Mutations in a nanobody designed against Rho-binding antiterminator

The starting design is a 123-residue nanobody (VHH) that sits against the strands of the Rho-binding antiterminator from Gammaproteobacteria. All structures and binding outcomes here are computer predictions, and none has been measured.

Target sequence: MKAYKPIPCMLHEQYEFAALKMRYIELVWLDEGGTERSIKVKPIDLFAKQGAEYLKGKTPAGEICLLRLDQIKSPVWAESGEPLLGSRD

Starting design: QVQLQESGGGLVQAGGSLRLSCAASGRALSDYIIGWFRQAPGKEREFVTAITWSGRRTNYADSVKGRFTISRDNAKNTAYLQMNSLKPEDTAVYYCAGSEEGPLSPEESYAYWGQGTQVTVSS

In silico complex, binder last:
């Protein structure tokens, strides 16, 4: 696991807003092997653990996923396709 | 559970164009990544293209890049495959497939499949 790299504050606020408003985001996740995965998720919580920050989200199928914030790429609002603010790659 | 139905296949001359549609029922198309795969006689089914939920990201097989365009209209619950500059090598049964997550190109990512529509490109 690579060392955690904090994300921009504006992007963190966008994830908090998504969780508060129960909005879906579409994102790309890099797994441990470097494989890119496209995921649609509704954030339900953000939290810190052991020096890293995490998004807890729920997929449309109801599955719970836990994503380290610095491993999320290209987050966009699922409805519009617009990038989340602060989400430069 | 989503049901997918392809339409728009047929016979077309080389150099021609054809547009395939994939209509979803049972669940909203917006819940799925949509992929197109094809299978020629005697060959394994191969990836053609895919599009994410919002349409923001797409992926194309090298063999169709520049000639085929995937799109989706979530309000109409339909995805499309525009096929231009068709070649005899494009002759195959084309399948629409749905997935709840990526990766986009492996067939194993896709849990839901239509029954297929035949495309035949004559020389």
């Amino acid at each position: 696991m690579k060392a955690y790299k904090p994300i921009p504050c504006m992007l963190h606020e966008q994830y908090e807003f998504a969780a508060l408003k129960m909005r879906y985001i579409e994102l790309v996740w890099l797994d441990e092997g470097g494989t890119e995965r496209s995921i649609k998720v509704k954030p339900i919580d953000l939290f810190a653990k052991q020096g890293a920050e995490y998004l807890k989200g729920k997929t449309p199928a109801g599955e719970i996923c836990l994503l380290r914030l610095d491993q999320i790429k290209s987050p966009v609002w699922a409805e519009s396709g617009e990038p989340l603010l602060g989400s430069r790659d | 559970q989503v049901q997918l139905q392809e339409s728009g296949g047929g016979l077309v001359q080389a150099g021609g164009s054809l547009r395939l549609s994939c209509a979803a029922s049972g669940r909203a198309l917006s819940d799925y990544i949509i992929g197109w795969f094809r299978q020629a006689p005697g060959k394994e089914r191969e990836f053609v293209t895919a599009i994410t939920w919002s349409g923001r990201r797409t992926n194309y097989a090298d063999s169709v890049k520049g000639r085929f365009t995937i799109s989706r209209d979530n309000a109409k619950n339909t995805a499309y495959l525009q096929m231009n500059s068709l070649k005899p090598e494009d002759t195959a049964v084309y399948y629409c497939a749905g997935s709840e997550e990526g990766p986009l190109s492996p067939e194993e990512s896709y849990a839901y499949w239509g029954q297929g529509t035949q495309v035949t490109v004559s020389s």

Numbering runs sequentially along each chain, without an antibody scheme. In CDR2, the binder's Thr52 and Ser54 hydrogen-bond to target Glu26, with Trp53, Arg56 and Arg57 packing nearby. CDR1 reaches target Lys40, and CDR3 lies along the strand carrying target Ser38. Each mutant is compared with the parent, meaning the best design so far.

1. Glycine goes in place of Asp31 (CDR1), which grazes target Lys40 and Pro60, and alanine in place of Gly102 (CDR3), which forms a backbone-to-backbone hydrogen bond with target Ser38. The target is predicted to be bound less well than by the parent. No reliable pose emerges. Alanine may crowd the backbone pairing, but either mutation could be responsible.

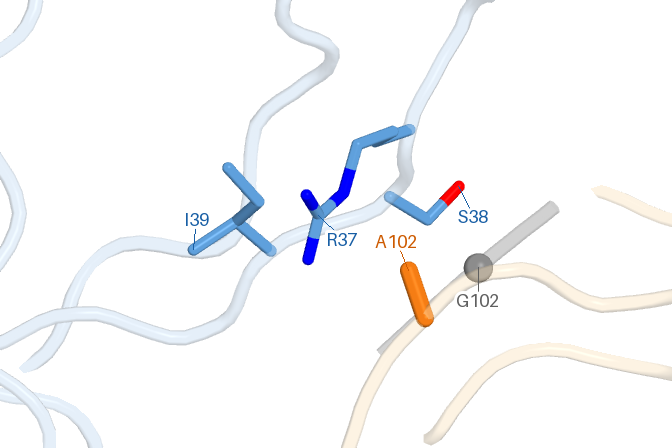
Alanine in place of Gly102 near target Arg37, Ser38 and Ile39, with the old side chain gray, the new one orange and target residues blue. Here and below, any dashes link polar atoms that lie close in one sampled model; some don't hold up in repeat predictions, and the text doesn't count them.

2. This mutant has aspartate in place of Thr52, which packs against and hydrogen-bonds to target Glu26, and arginine in place of Gly102, the backbone partner of target Ser38. Its modelled hold is weaker, and its position uncertain. Aspartate could repel Glu26, and arginine may not fit against the strand.

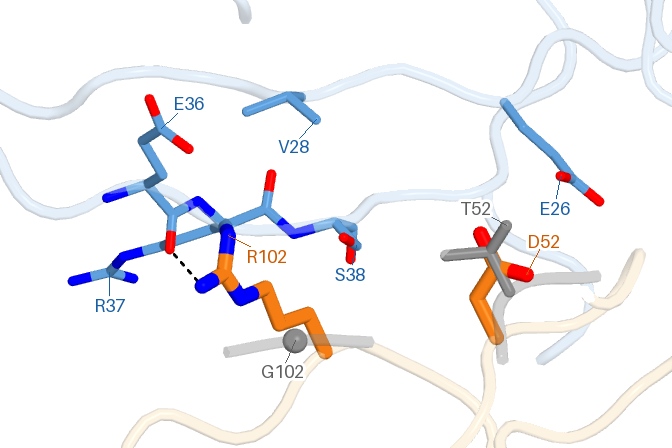
Arginine at 102 and aspartate at 52, with target Glu26, Val28, Glu36, Arg37 and Ser38.

3. Asparagine goes in place of Trp53, alanine in place of Ser54 and tryptophan in place of Leu104 (CDR3). On the target, Trp53 covers Glu26, Ser38, Ile39 and Lys40; Ser54 bonds to Glu26 and touches Ala78; Leu104 brushes Ser38. The combination appears detrimental to predicted binding, with no dependable pose. Losing both ring packing and a hydroxyl beside Glu26 is a plausible cause.

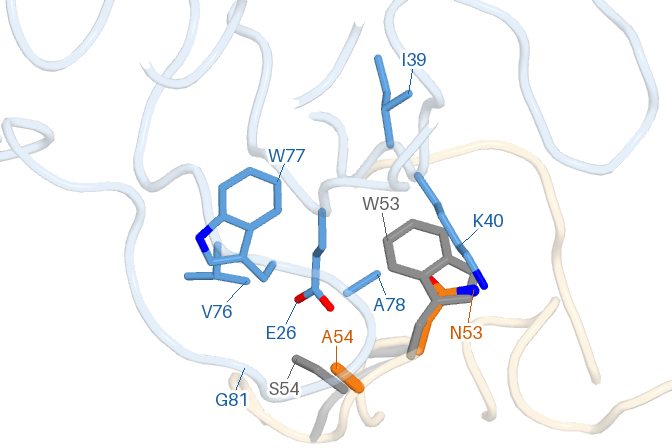
Asparagine at 53 and alanine at 54, laid onto the parent's pose near target Glu26, Ile39, Lys40 and Val76 to Ala78.

4. Aspartate goes in place of Ser30 (CDR1), whose backbone hydrogen-bonds to target Lys40. Binding is expected to be worse than the parent's. The mutant finds no settled placement, although an acid near lysine might seem attractive. A bond made through the backbone does not explain this side-chain preference.

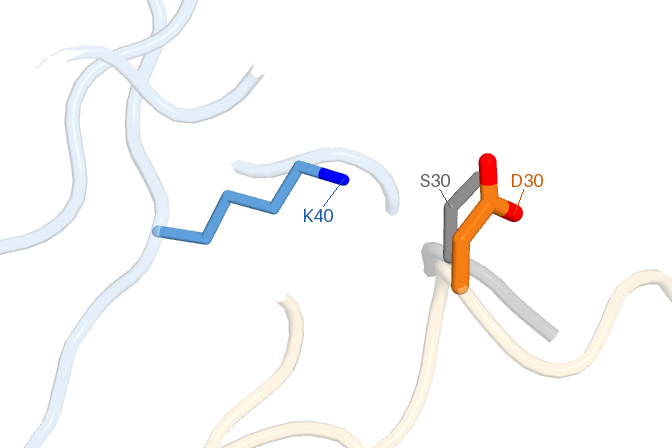
Aspartate in place of Ser30, beside target Lys40.

5. Valine goes in place of Ser30, at the same backbone contact with target Lys40. The computed hold is weaker, and the pose is unresolved. Since both an acidic and a hydrophobic replacement lose ground, serine's small size or hydroxyl may help shape the loop.

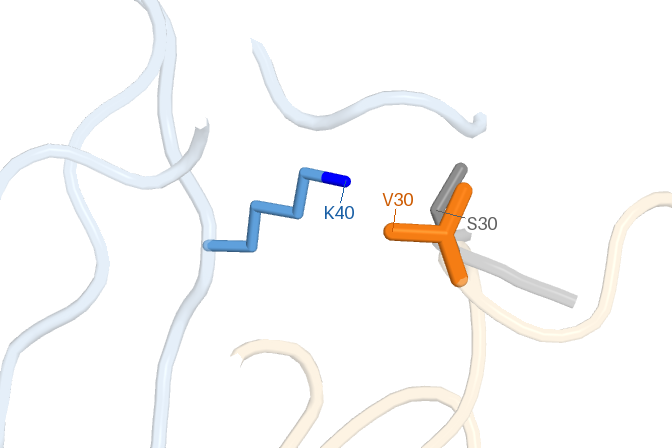
Valine in place of Ser30, beside target Lys40.

6. Lysine goes in place of Trp53, leucine in place of Glu100 and alanine in place of Pro103. Trp53 spans target Glu26 and Ser38 to Lys40, while in CDR3, Glu100 skims target Ala61 and Pro103 rests on target Thr35 and Arg37. The set is predicted to harm binding and yields no trustworthy pose. Packing may suffer in both loops, though the effects cannot be separated.

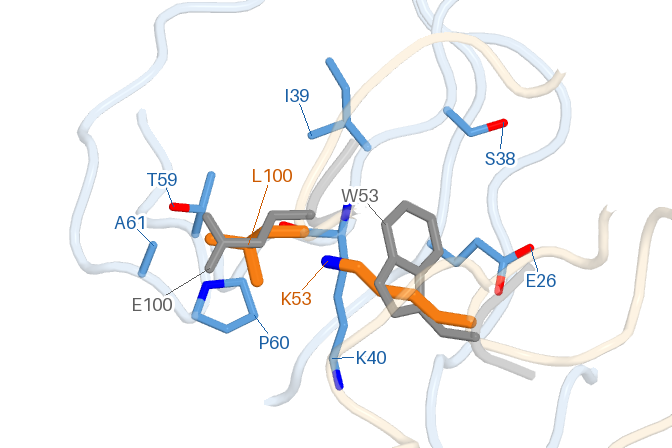
Lysine at 53 and leucine at 100, laid onto the parent's pose near target Glu26, Ser38 to Lys40 and Thr59 to Ala61.

7. Proline goes in place of Ala28, a CDR1 residue with no lasting target contact. The target is predicted to be bound better, and this mutant becomes the parent. Pro28 makes no lasting contact either, and Pro103 loses its packing on target Arg37, so contacts do not explain the gain. Proline may stiffen CDR1 in a useful shape.

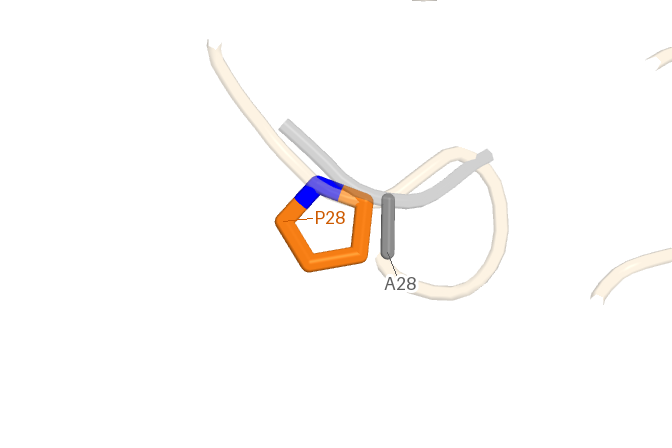
Proline in place of Ala28, with no target residue near enough to draw.

8. Asparagine goes in place of Gly102, whose backbone pairs with target Ser38, and threonine in place of Leu104, which lightly touches that residue. The modelled hold is much weaker, with no credible pose. A side chain at 102 may obstruct the strand, though the threonine could also contribute.

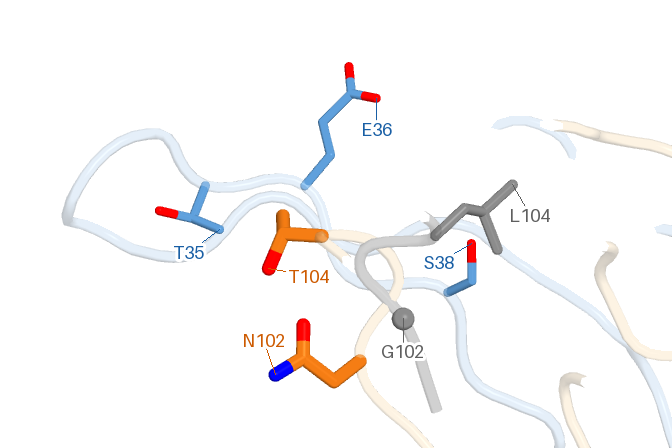
Asparagine at 102 and threonine at 104, with target Thr35, Glu36 and Ser38.

9. Alanine alone goes in place of Trp53, which lies across target Glu26, Ser38, Ile39 and Lys40. This appears highly detrimental to predicted binding, and no firm placement is found. A methyl group presumably leaves the patch uncovered while offering no polar bond in exchange.

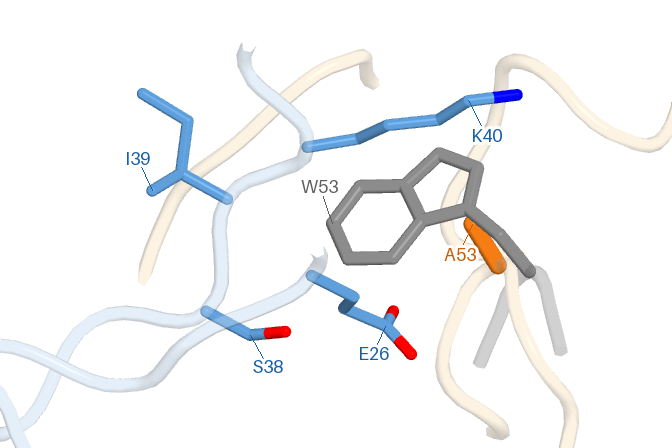
Alanine in place of Trp53, with target Glu26, Ser38, Ile39 and Lys40.

10. Tryptophan goes in place of Ile33 (CDR1), which only just reaches target Ser38. Binding is expected to be far worse than the parent's, and the complex is poorly defined. The indole is probably too bulky for this space: a light contact need not mean spare room.

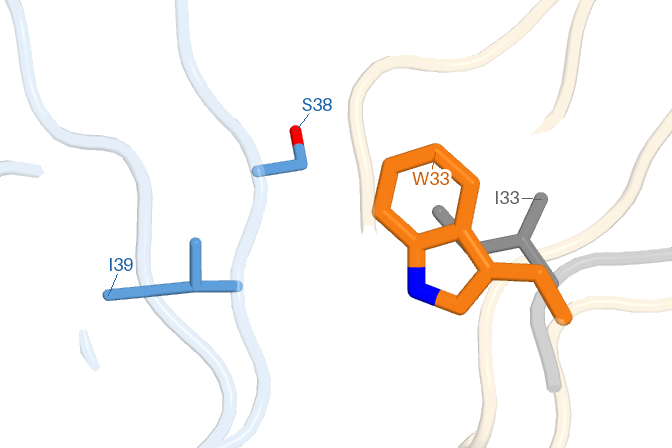
Tryptophan in place of Ile33, near target Ser38 and Ile39.

11. Serine goes in place of both Trp53, which covers target Glu26 and Ser38 to Lys40, and Glu101 (CDR3), which forms a salt bridge with target Arg37. The computed hold is about the same, and the parent stays. Ser53 bonds to target Glu26 through backbone and side chain, and Ser101 packs on target Ile39. Binder Asp31 gains a salt bridge to target Lys40, while Ser54 and Pro103 gain packing on target Glu26 and Thr35, respectively. These contacts may offset the lost ring and charge.

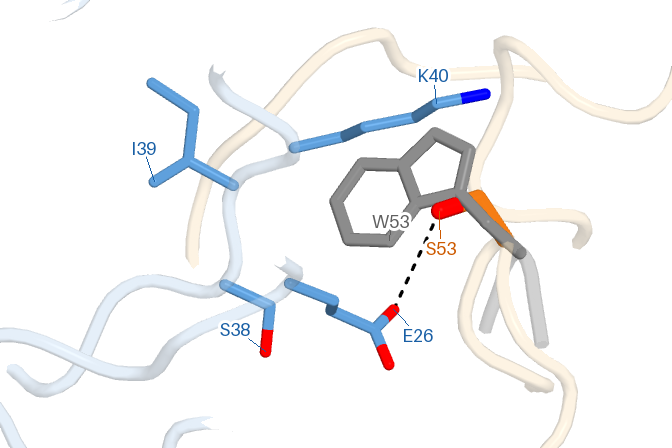
Serine in place of Trp53, with target Glu26, Ser38, Ile39 and Lys40.

12. Tyrosine goes in place of Arg57 (CDR2), which packs on target Val28 in this parent. The mutation is predicted to damage binding severely, leaving no reliable pose. Arginine's charge may matter, since it pairs with target Glu36 in the starting design, or a rigid ring may fit poorly.

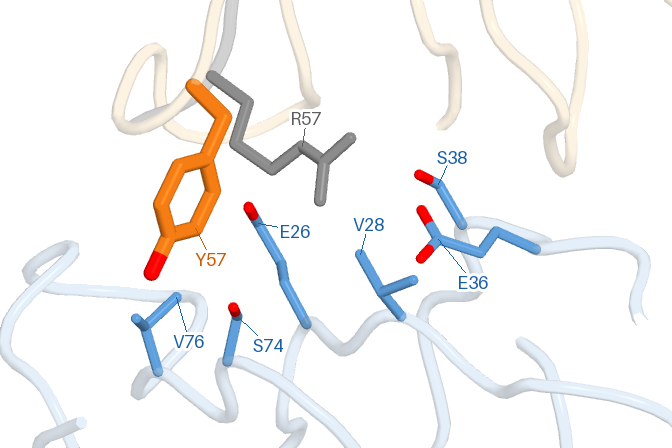
Tyrosine in place of Arg57, with target Glu26, Val28, Glu36, Ser38, Ser74 and Val76.

13. Leucine goes in place of both Arg57 and Glu100, and tryptophan in place of Pro103. Arg57 rests on target Val28, Glu100 grazes target Ala61, and Pro103 now only brushes target Thr35 to Arg37. The target is predicted to be bound far less well, in no clear orientation. This fits a preference for arginine at 57 without isolating it.

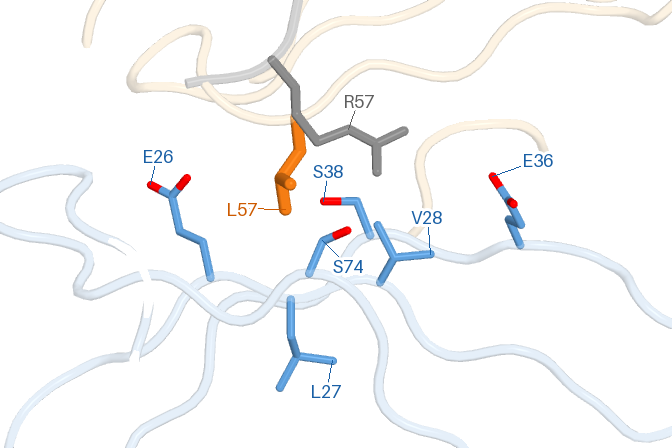
Leucine in place of Arg57, near target Glu26 to Val28, Glu36, Ser38 and Ser74.

14. Phenylalanine goes in place of Trp53, over target Glu26 and Ser38 to Lys40, and glycine in place of Ser105 (CDR3), which has no stable target contact. The modelled hold is much stronger, making this the new parent. Phe53 keeps the packing and adds a backbone hydrogen bond to target Glu26, while Gly105 stays off the interface. Binder Asp31 gains a salt bridge to target Lys40, and Glu101 and Pro103 gain packing on target Ile39 and Thr35, respectively. The smaller ring may seat more closely, or glycine may let CDR3 relax.

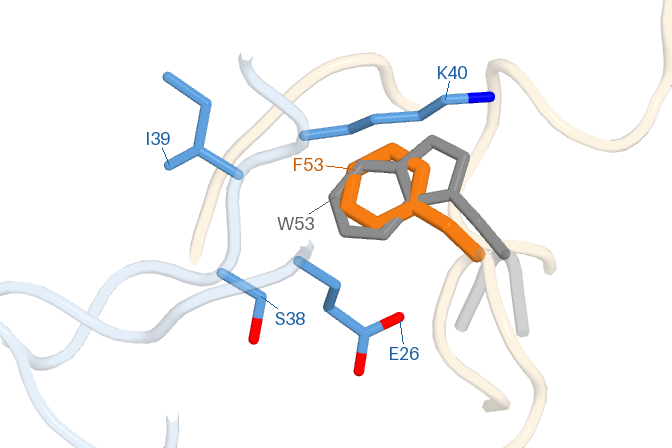
Phenylalanine in place of Trp53, with target Glu26, Ser38, Ile39 and Lys40.

15. Alanine goes in place of both Arg56 and Ser99 (CDR3), and aspartate in place of Glu100. Arg56 packs on target Val76 and Pro83 and bonds to the target's Gly81 backbone. Ser99 has no steady contact, and Glu100 skims target Ile39 and Ala61. The set appears beneficial to predicted binding and is carried forward. Ala56 retains only Val76, Ala99 has no regular partner, and Asp100 grazes Ala61. The reduced contacts do not explain the gain, but suggest that Arg56's reach is dispensable.

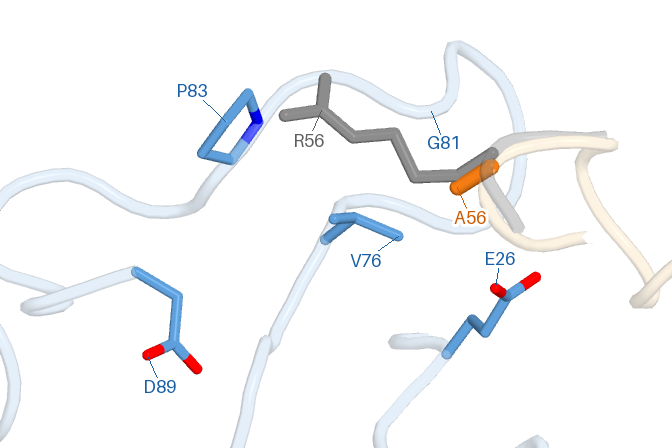
Alanine in place of Arg56, near target Glu26, Val76, Gly81, Pro83 and Asp89.

16. Leucine goes in place of Ile33, which now packs on target Ser38. Binding is expected to match the parent's, and the mutation is not kept. Leu33 makes the same contact, and binder Arg27 gains a hydrogen bond to the target's Pro60 backbone. An aliphatic side chain of equal size seems to serve equally well.

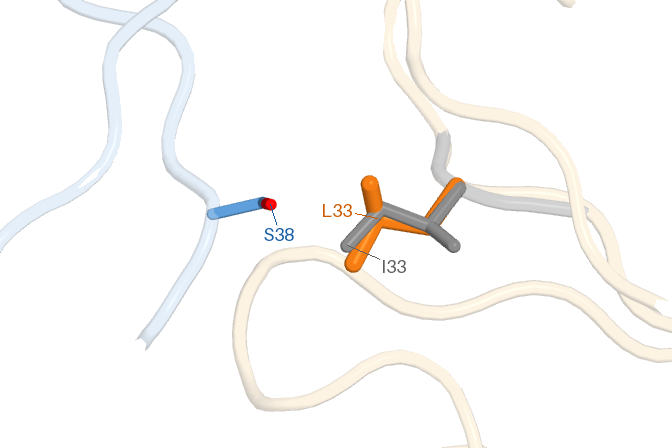
Leucine in place of Ile33, beside target Ser38.

17. Tyrosine goes in place of Phe53, which packs on target Glu26 and Ser38 to Lys40 and bonds to Glu26 through its backbone. The computed hold is essentially unchanged, so the parent remains. Tyr53 keeps the packing but trades that bond for bonds to the target backbone at Ser38 and Lys40. Binder Arg27 bonds to target Pro60, while Ala56 leaves target Val76. Gains and losses apparently balance.

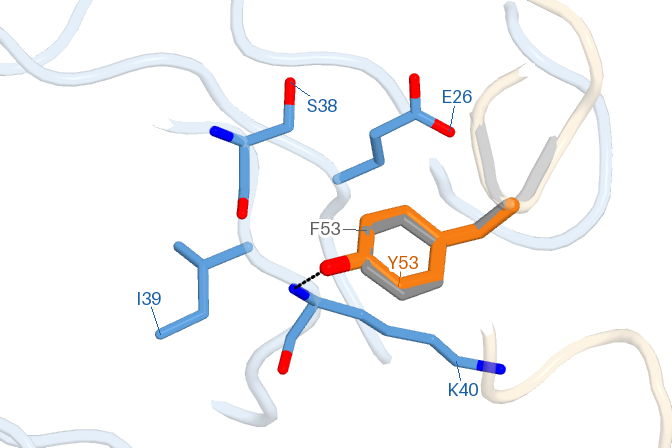
Tyrosine in place of Phe53, with target Glu26, Ser38, Ile39 and Lys40.

18. Tyrosine goes in place of Asp100, which grazes target Ala61, and arginine in place of Gly102, the backbone partner of target Ser38. The pair appears highly detrimental to predicted binding. Tyr100 packs on Ala61, but Arg102 loses the backbone bond and only brushes target Glu36 to Ser38. Salt bridges from binder Arg57 to target Glu36 and from binder Glu101 to target Arg37 also disappear. Arginine may push CDR3 off the strand, although its effect is not isolated.

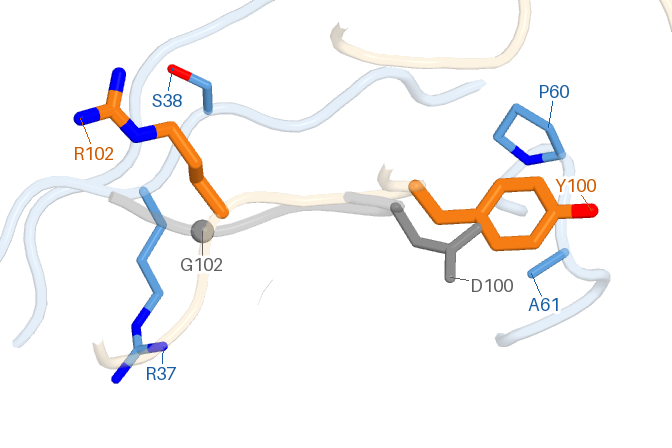
Arginine at 102 and tyrosine at 100, with target Arg37, Ser38, Pro60 and Ala61.

The best design is mutant 15, carrying Pro28, Phe53, Ala56, Ala99, Asp100 and Gly105. It is predicted to bind far better than the starting design, with a confidently modelled interface.

Final design: QVQLQESGGGLVQAGGSLRLSCAASGRPLSDYIIGWFRQAPGKEREFVTAITFSGARTNYADSVKGRFTISRDNAKNTAYLQMNSLKPEDTAVYYCAGADEGPLGPEESYAYWGQGTQVTVSS

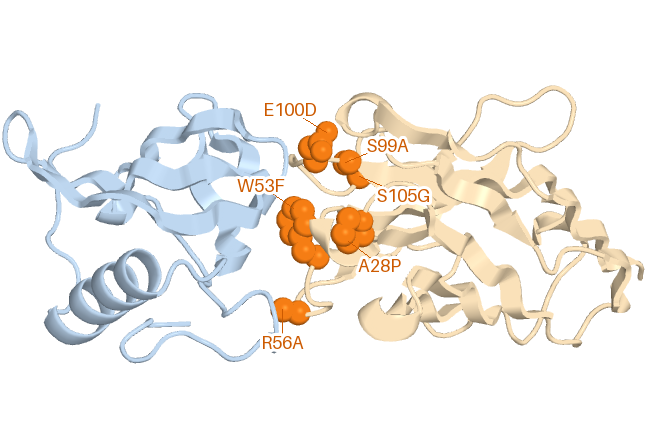
The final complex, with the target pale blue, the binder pale orange and side chains that differ from the start as orange spheres.

The predictions favor a binder that follows the target strand from Thr35 to Lys40 and surrounds target Glu26 with hydrogen-bond donors. Binder Thr52 and Ser54 supply hydroxyls, while phenylalanine or tyrosine at 53 covers the adjoining patch. Serine at 53 keeps pace with tryptophan when paired with Ser101. Gly102 pairs with the target's Ser38 backbone, Pro103 packs on that strand, and isoleucine or leucine suits position 33.

Complementary charges flank this core: binder Asp31 with target Lys40, Arg57 with target Glu36, and Glu101 with target Arg37. Serine is favored at binder position 30 and proline at 28, while alanine suffices at 56.

The predictions argue against aspartate or valine at 30, tryptophan at 33, alanine at 53 and tyrosine at 57. Adding a side chain at 102 also looks unfavorable, although every such mutant carries another mutation.